Designing a nanobody against SarZ

The target is the HTH-type transcriptional regulator SarZ from Holdemania.

Target sequence: MKRIRRCLMQVSFSYLICQLRKDYTAFLQSRLDAFELTVGLFPYLIYLEHAGACTPSAMAKQLRQDNGHITRCLDKLEKLDCLKRCRSEQDGRAFVVSLTEKGRQICQEITAANRQWEQRALENLSEDQKNQLNQLLIQVVQDLRPAR

Starting nanobody, numbered sequentially rather than by an antibody scheme: EVQLVESGGGLVQPGGSLRLSCAASGFTDDDYLDSWVRQAPGKGLEWIGRINPEGFTRYNPSLKSLVTISRDNSKNTLYLQMNSLRAEDTATYYCARAQFDLGDPLGFELRMVYWGQGTTVTVSS

Folding the sequences together gives this model.
Amino acid sequence: MKRIRRCLMQVSFSYLICQLRKDYTAFLQSRLDAFELTVGLFPYLIYLEHAGACTPSAMAKQLRQDNGHITRCLDKLEKLDCLKRCRSEQDGRAFVVSLTEKGRQICQEITAANRQWEQRALENLSEDQKNQLNQLLIQVVQDLRPAR
Amino acid sequence: EVQLVESGGGLVQPGGSLRLSCAASGFTDDDYLDSWVRQAPGKGLEWIGRINPEGFTRYNPSLKSLVTISRDNSKNTLYLQMNSLRAEDTATYYCARAQFDLGDPLGFELRMVYWGQGTTVTVSS
Repeated sequence: MKRIRRCLMQVSFSYLICQLRKDYTAFLQSRLDAFELTVGLFPYLIYLEHAGACTPSAMAKQLRQDNGHITRCLDKLEKLDCLKRCRSEQDGRAFVVSLTEKGRQICQEITAANRQWEQRALENLSEDQKNQLNQLLIQVVQDLRPAR
Repeated sequence: EVQLVESGGGLVQPGGSLRLSCAASGFTDDDYLDSWVRQAPGKGLEWIGRINPEGFTRYNPSLKSLVTISRDNSKNTLYLQMNSLRAEDTATYYCARAQFDLGDPLGFELRMVYWGQGTTVTVSS
């Protein structure tokens, strides 16, 4: 029967996604361990690297996070000397958070490590295969998340 | 329909100054990080700087002394002030709006979600 031969050797797409996520998350956590950071805390540092500075309430609004949760994360990061609080030049009663030099260096090192992971993950694919994989994944993501 | 439209480009003499504008229309969200990016003829994209919704800026260190980014929220307009222009500043200048996606646990990429069409600046005697 012709139909039986078409389907014999596929692994599920969900299995592949889970394996990739596990490897990626483990890689980044292993690099963050050197800085006593978690994959859950690092996004707030990389946000500040891009945004420069912000108030905690603006961060909560922009990241769609609860204000209490933001405060707890920022307190942990300040204790690790990854960010600092300063008085706002725009509003002398408000405090803004910004990266310390340590926080900036961590962002640079983790961003470089991420590029290394991506290069290694795809190293055995041709440029045509990389492009095709990217386009197929974009299509799948767009179909699951229709435009707003 | 969302749109970014740059203007203010043209011919300027070395040592001169120029202010570029980027008019935003149709946007309903206010959580963008706005950037200026340029592309010299035959070269890749070069990031100039960024401004967040609260007005804090970051600059490419090599351009920091030459440029100022500002925004007028009442006009939905982003500005790039350039001073002491030299021939190497000849490029097409783009504004772009980026969003940060925290849905990914790591949120590394700042994606330029919207781009303008660009405005050309030529610095020549």

All structures and binding effects here are computed predictions, not measurements.

What happens when the nanobody takes R50K and F56M in CDR2? R50 hydrogen bonds to the backbone of target H50, and F56 rests against target A53 and V96. Predicted affinity falls. M56 keeps the same partners, but K50 only grazes target H50, and binder R58 loses its salt bridge to target E49. The shorter lysine probably cannot reproduce arginine's hydrogen bond, though the loss of the ring at 56 may also matter. The starting design remains the parent sequence.

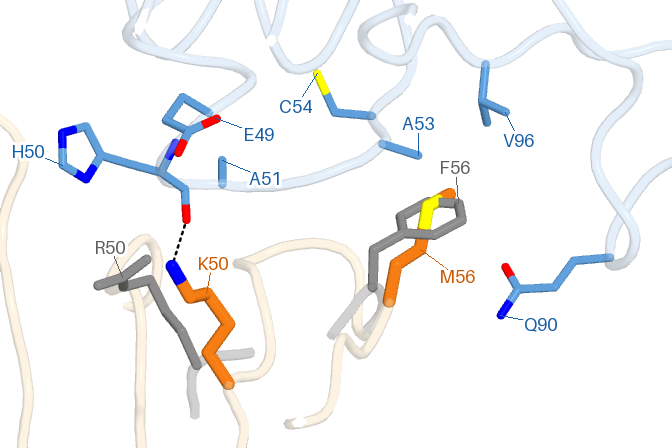
R50K and F56M, with old side chains in gray, new ones in orange and target residues, including H50, A53 and V96, in blue. In every panel, a dashed line is a polar contact in that particular model; the text counts only contacts that most of the models share.

How does R58Y in CDR2 fare alongside P105W in CDR3? R58 forms a salt bridge with target E49 and hydrogen bonds to its backbone, while P105 just brushes target P43. This mutant scores below the parent sequence. Y58 hardly reaches target E49, W105 finds no lasting partner, and binder L106 comes away from target Y24. Both large rings seem to add bulk without adding useful contact.

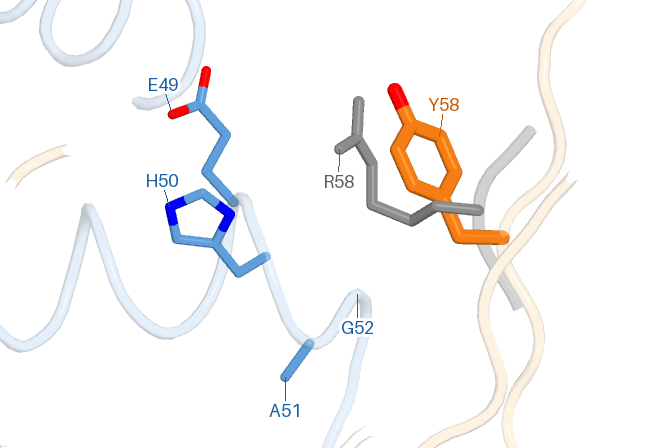
R58Y beside target E49, H50, A51 and G52.

What about L33V in CDR1 with G107L in CDR3? L33 lies against target H50, and G107 has marginal contact with target I46. The modelled interaction gets weaker. V33 meets target A51 instead of H50, and L107 makes no sustained contact. Binder D104 gains a salt bridge to target R21, but binder R58 loses its own to target E49 and sits near the positive target R104. That repulsion and the shorter reach at 33 could both contribute.

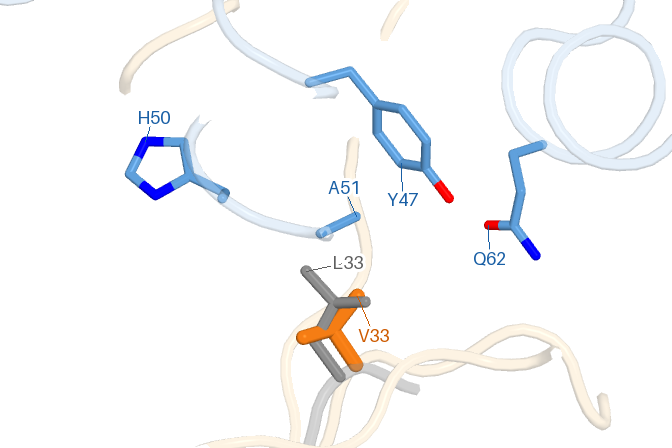
L33V among target Y47, H50, A51 and Q62.

What is the effect of R58V with L102F? R58 pairs with target E49, and L102 in CDR3 touches target P43, L63 and Q65. The predicted effect is positive, and this mutant becomes the parent sequence. F102 sits against target P43 and L63, V58 only skims target residues 49 to 52, and binder D104 forms a salt bridge with target R21. A broad ring plausibly suits the nonpolar proline and leucine, although the two substitutions cannot be separated. The salt bridge from binder position 58 is evidently dispensable in this combination.

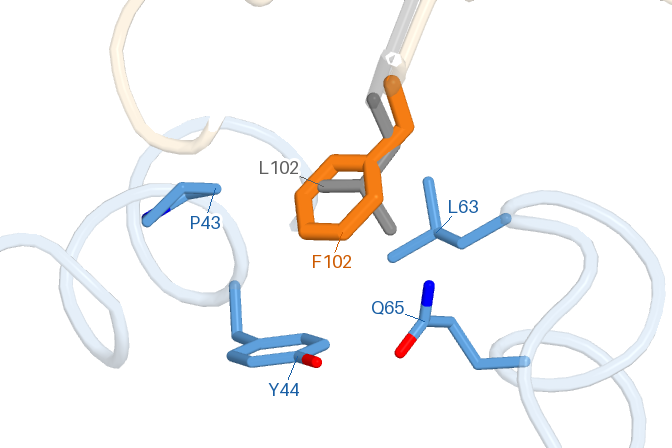
L102F near target P43, Y44, L63 and Q65.

Does changing charge through D29R and E54Q matter? D29 in CDR1 lightly contacts target R148. E54 in CDR2 hydrogen bonds to both the backbone and side chain of target T55, and also touches target A58. Predicted affinity is about the same, so the parent sequence is kept. Q54 preserves the hydrogen bonds, suggesting that reach and polarity count for more here than charge. R29 lies near the like-charged target R64, while CDR3 gains contacts with target R21, T25 and G40, so opposing effects may cancel.

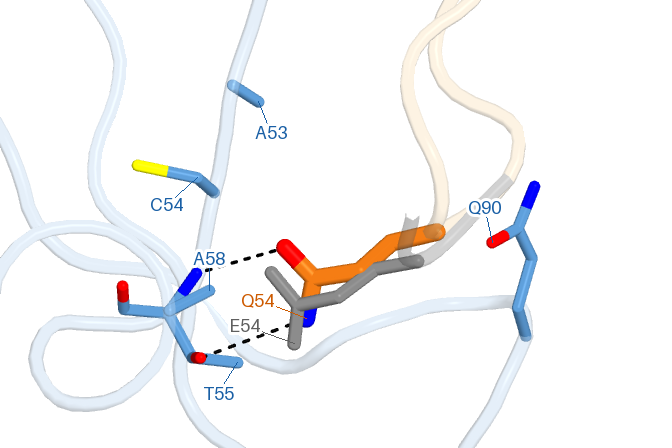
E54Q with target C54, T55 and A58.

What follows from E54D and F56Y together? E54 hydrogen bonds to target T55, and F56 covers target A53, C54 and V96. Predicted affinity falls sharply. The mutant cannot be placed reliably on the target, so its contacts offer no explanation. Aspartate is one carbon shorter than glutamate or glutamine and may fall short of target T55, but this mutant alone cannot exclude a role for the tyrosine.

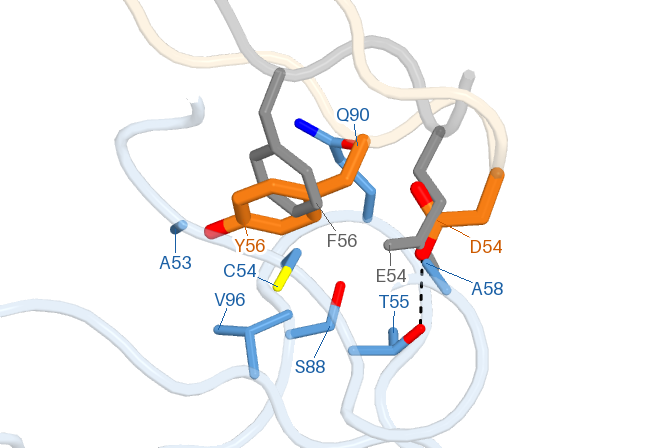
E54D and F56Y near target A53, C54, T55, A58 and V96.

How does the nanobody respond to D31H and N52Y? D31 in CDR1 makes a backbone hydrogen bond to target Q62 and a salt bridge with target R148. N52 in CDR2 hydrogen bonds to the backbone of target A51 and A53. The predicted effect is strongly negative, and no dependable bound arrangement emerges. A small amide can tuck against a backbone where tyrosine probably has no room, though removing the charge at 31 could also be costly.

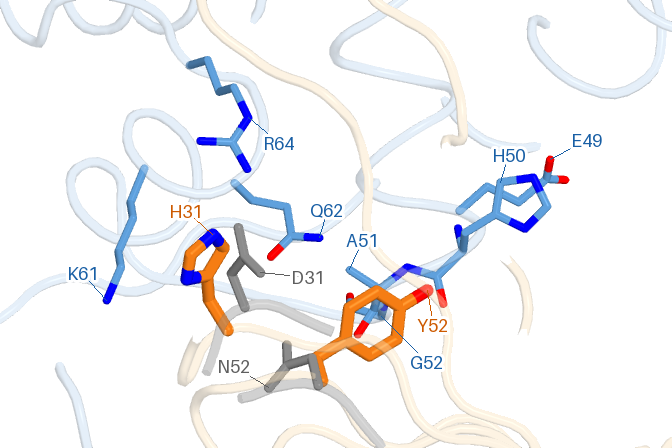
D31H and N52Y laid onto the parent sequence's pose, near target H50, A51, G52 and Q62.

What if the substitutions are Y32S and N52V? Y32 in CDR1 is only in glancing contact with target Q62 and R148, whereas N52 bonds to the target backbone at A51 and A53. The mutant scores far below the parent sequence, and its position on the target is uncertain. Valine is compact, but its side chain cannot hydrogen bond, which suggests that small size is not enough at 52. Y32S may contribute too, perhaps by altering the shape of CDR1.

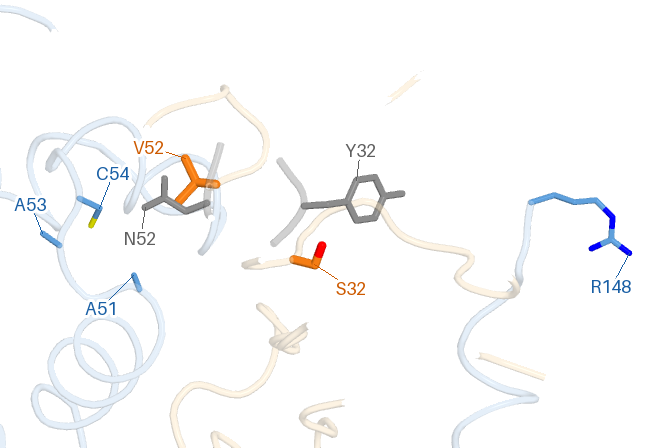
Y32S and N52V with target A51, A53, C54 and R148.

Where do D31S and F100L lead? D31 engages target Q62 and R148, and F100 in CDR3 lies against target Y47, H50 and L63. The modelled interaction is essentially unchanged, and the parent sequence stays. S31 hydrogen bonds to the backbone of target Q62, while L100 retains only target Y47. Binder N52 loses its bond to target A51, but binder D29 gains a salt bridge to target R64 and binder D30 meets target K61 and Q62. The new CDR1 contacts may offset the losses.

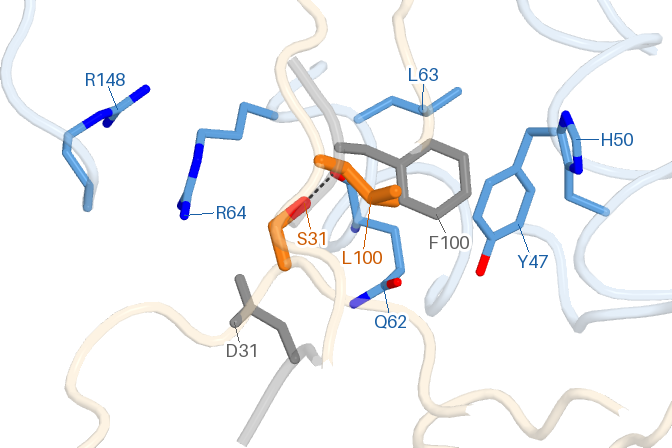
D31S and F100L among target Y47, H50, Q62 and L63.

What do L33F and F56Y do as a pair? L33 touches target H50, and F56 rests on target A53, C54 and V96. Predicted affinity rises, and both substitutions enter the parent sequence. F33 reaches target Y47 and A51, Y56 keeps the partners of F56, and binder R50 settles against target H50. The ring at 33 plausibly fills the space beside the target's tyrosine better than leucine does, though neither substitution is tested alone. Since Y56 is accommodated here, E54D becomes the likelier cause of the earlier drop with E54D and F56Y.

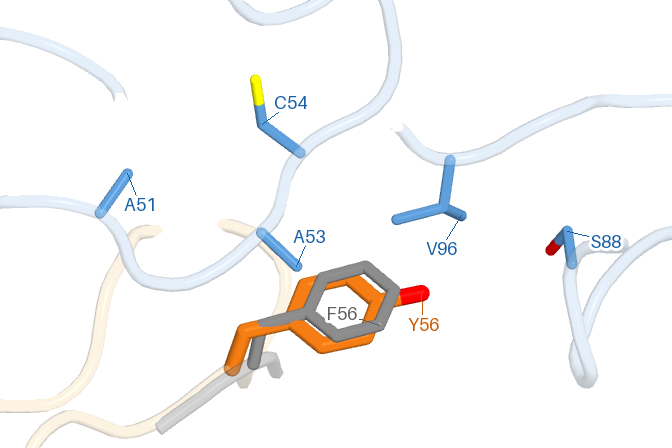
F56Y beside target A53, C54 and V96.

What comes of the polar substitutions F33N and F100T? F33 contacts target Y47 and A51, and F100 contacts target Y47 and H50. The modelled interaction gets much weaker. N33 and T100 each make only faint contact with target H50 and Q62, and neither covers target Y47. Small polar side chains probably cannot replace the nonpolar surface that the rings bury on this part of the target helix.

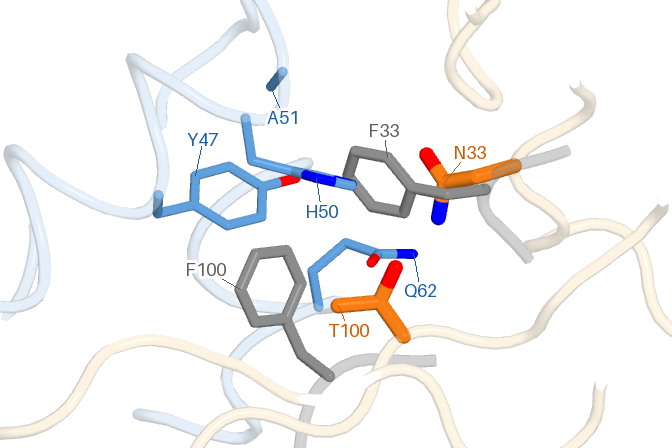
F33N and F100T facing target Y47, H50, A51 and Q62.

How does a mutant with F33R and F102L compare? F33 sits against target Y47 and A51, while F102 now touches target L63 and R64. The pair is predicted to diminish binding greatly, leaving no trustworthy model of the complex. Leucine at 102 is compatible with a defined interface in the starting design, so suspicion falls mainly on R33, which would bring a charge into a largely nonpolar site. Giving up the ring at 102 may add to the cost.

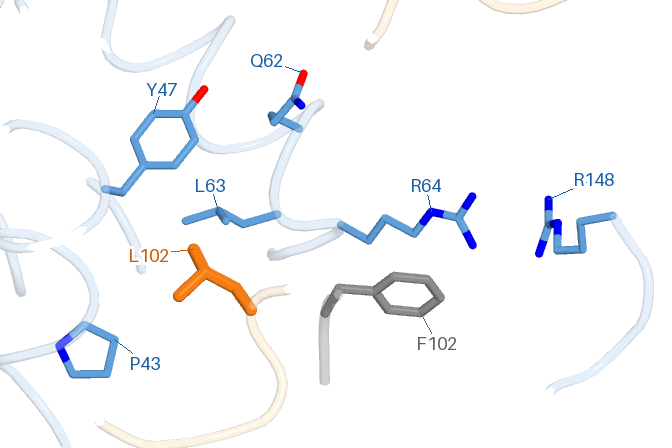
F102L near target P43, Y47, L63 and R64.

What happens when CDR3 takes Q99L, P105G, G107S and F108P at once? Q99 grazes target R148, P105 touches target P43, G107 has no regular partner, and F108 lies against target P43 and L63. Together they are predicted to boost binding, and all four pass into the parent sequence. P108 nestles against target F42, P43 and I46, while L99, G105 and S107 make little or no contact. Binder F33 adds target H50, and binder F100 adds target I46 and L63. Flexible glycine and rigid proline may reshape the loop so that these rings seat better, but no single substitution can take the credit.

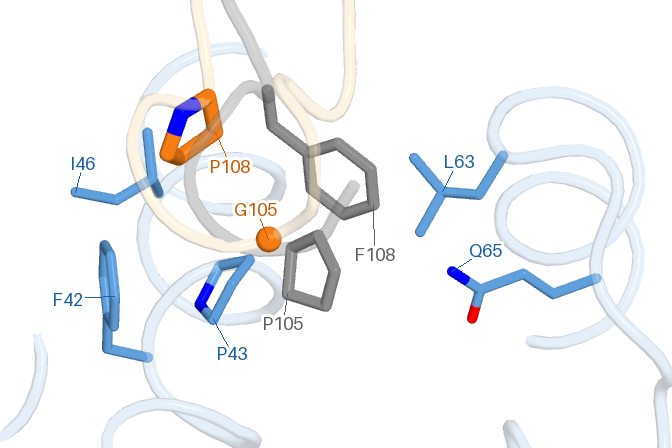
P105G and F108P with target F42, P43, I46 and L63.

What results from D30E combined with N52Y? D30 in CDR1 has no persistent target contact, while N52 hydrogen bonds to the backbone of target A51 and A53. Predicted affinity falls steeply, and the mutant has no reliable placement. Because D30E is a mild change at a position without a steady partner, N52Y is the probable cause. That reading fits the large losses in the other mutants that replace N52.

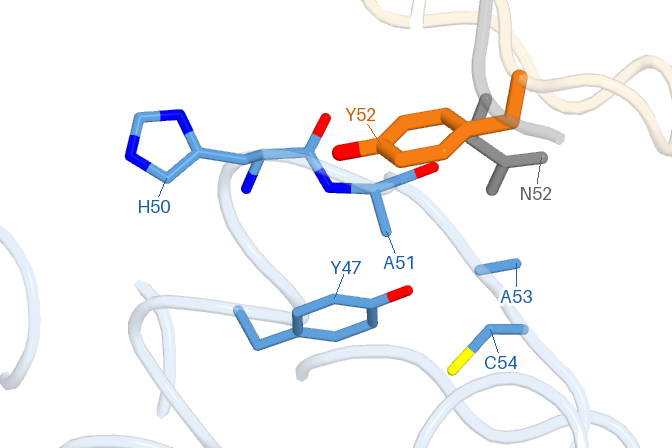
N52Y laid onto the parent sequence's pose, beside target H50, A51, A53 and C54.

How do D29A, Y56L, D104S and R111K act together? D29 in CDR1 and R111 in CDR3 scarcely meet target R148, Y56 covers target A53, C54 and V96, and D104 forms a salt bridge with target R21. This mutant scores far below the parent sequence. L56 touches target G52 and A53 but leaves C54 and V96, and binder F102 loses target Y44. A29 remains marginal, and S104 and K111 have no stable partners. The missing ring and salt bridge are the likeliest causes, in unknown proportions.

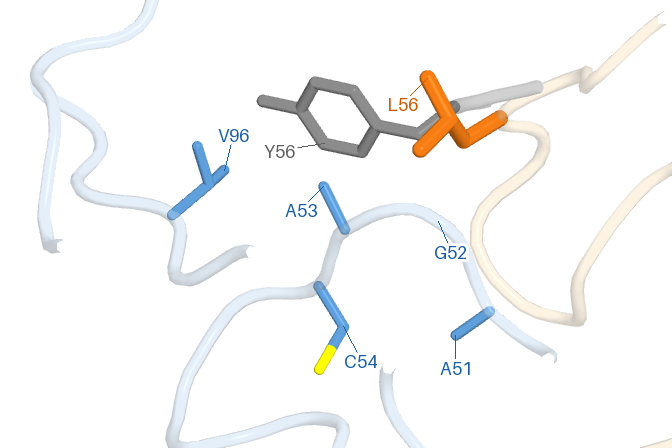
Y56L among target G52, A53, C54 and V96.

The best design overall carries L33F, F56Y, R58V, Q99L, L102F, P105G, G107S and F108P. It scores far above the starting nanobody, and its interface is predicted with confidence.

Final sequence: EVQLVESGGGLVQPGGSLRLSCAASGFTDDDYFDSWVRQAPGKGLEWIGRINPEGYTVYNPSLKSLVTISRDNSKNTLYLQMNSLRAEDTATYYCARALFDFGDGLSPELRMVYWGQGTTVTVSS

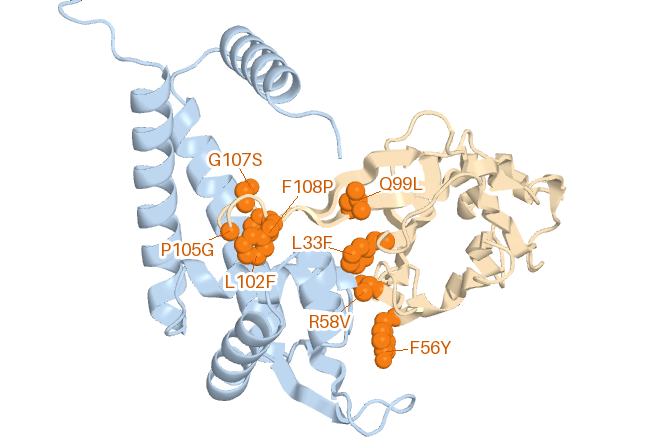
The whole final complex, with the target in pale blue, the binder in pale orange and side chains that differ from the start as orange spheres.

Against SarZ, the predictions favor aromatic and nonpolar side chains over the helical surface formed by target F42, P43, Y44, I46, Y47, H50 and L63. Binder F33, F100 and F102 cover much of it, supported by P108 and L110. Leucine at 100 is tolerated alongside D31S, but mutants with small polar residues at both 33 and 100, or with arginine at 33, fare much worse. Nearby, binder L106 lies against target R21, Y24, T25 and V39, and the acidic binder D104, paired with target R21, appears worth keeping.

Along target residues 50 to 55, the predictions favor precise hydrogen bonding from CDR2: arginine at binder position 50, asparagine above all at 52, and glutamate or the similarly long glutamine at 54. An aromatic ring at binder position 56 suits target A53, C54 and V96, while position 58 need not be charged. Since every mutant combines substitutions, these preferences remain inferences. They argue against replacing binder N52, shortening the side chain at 54, removing the ring at 56, or adding bulk at 105 and 107.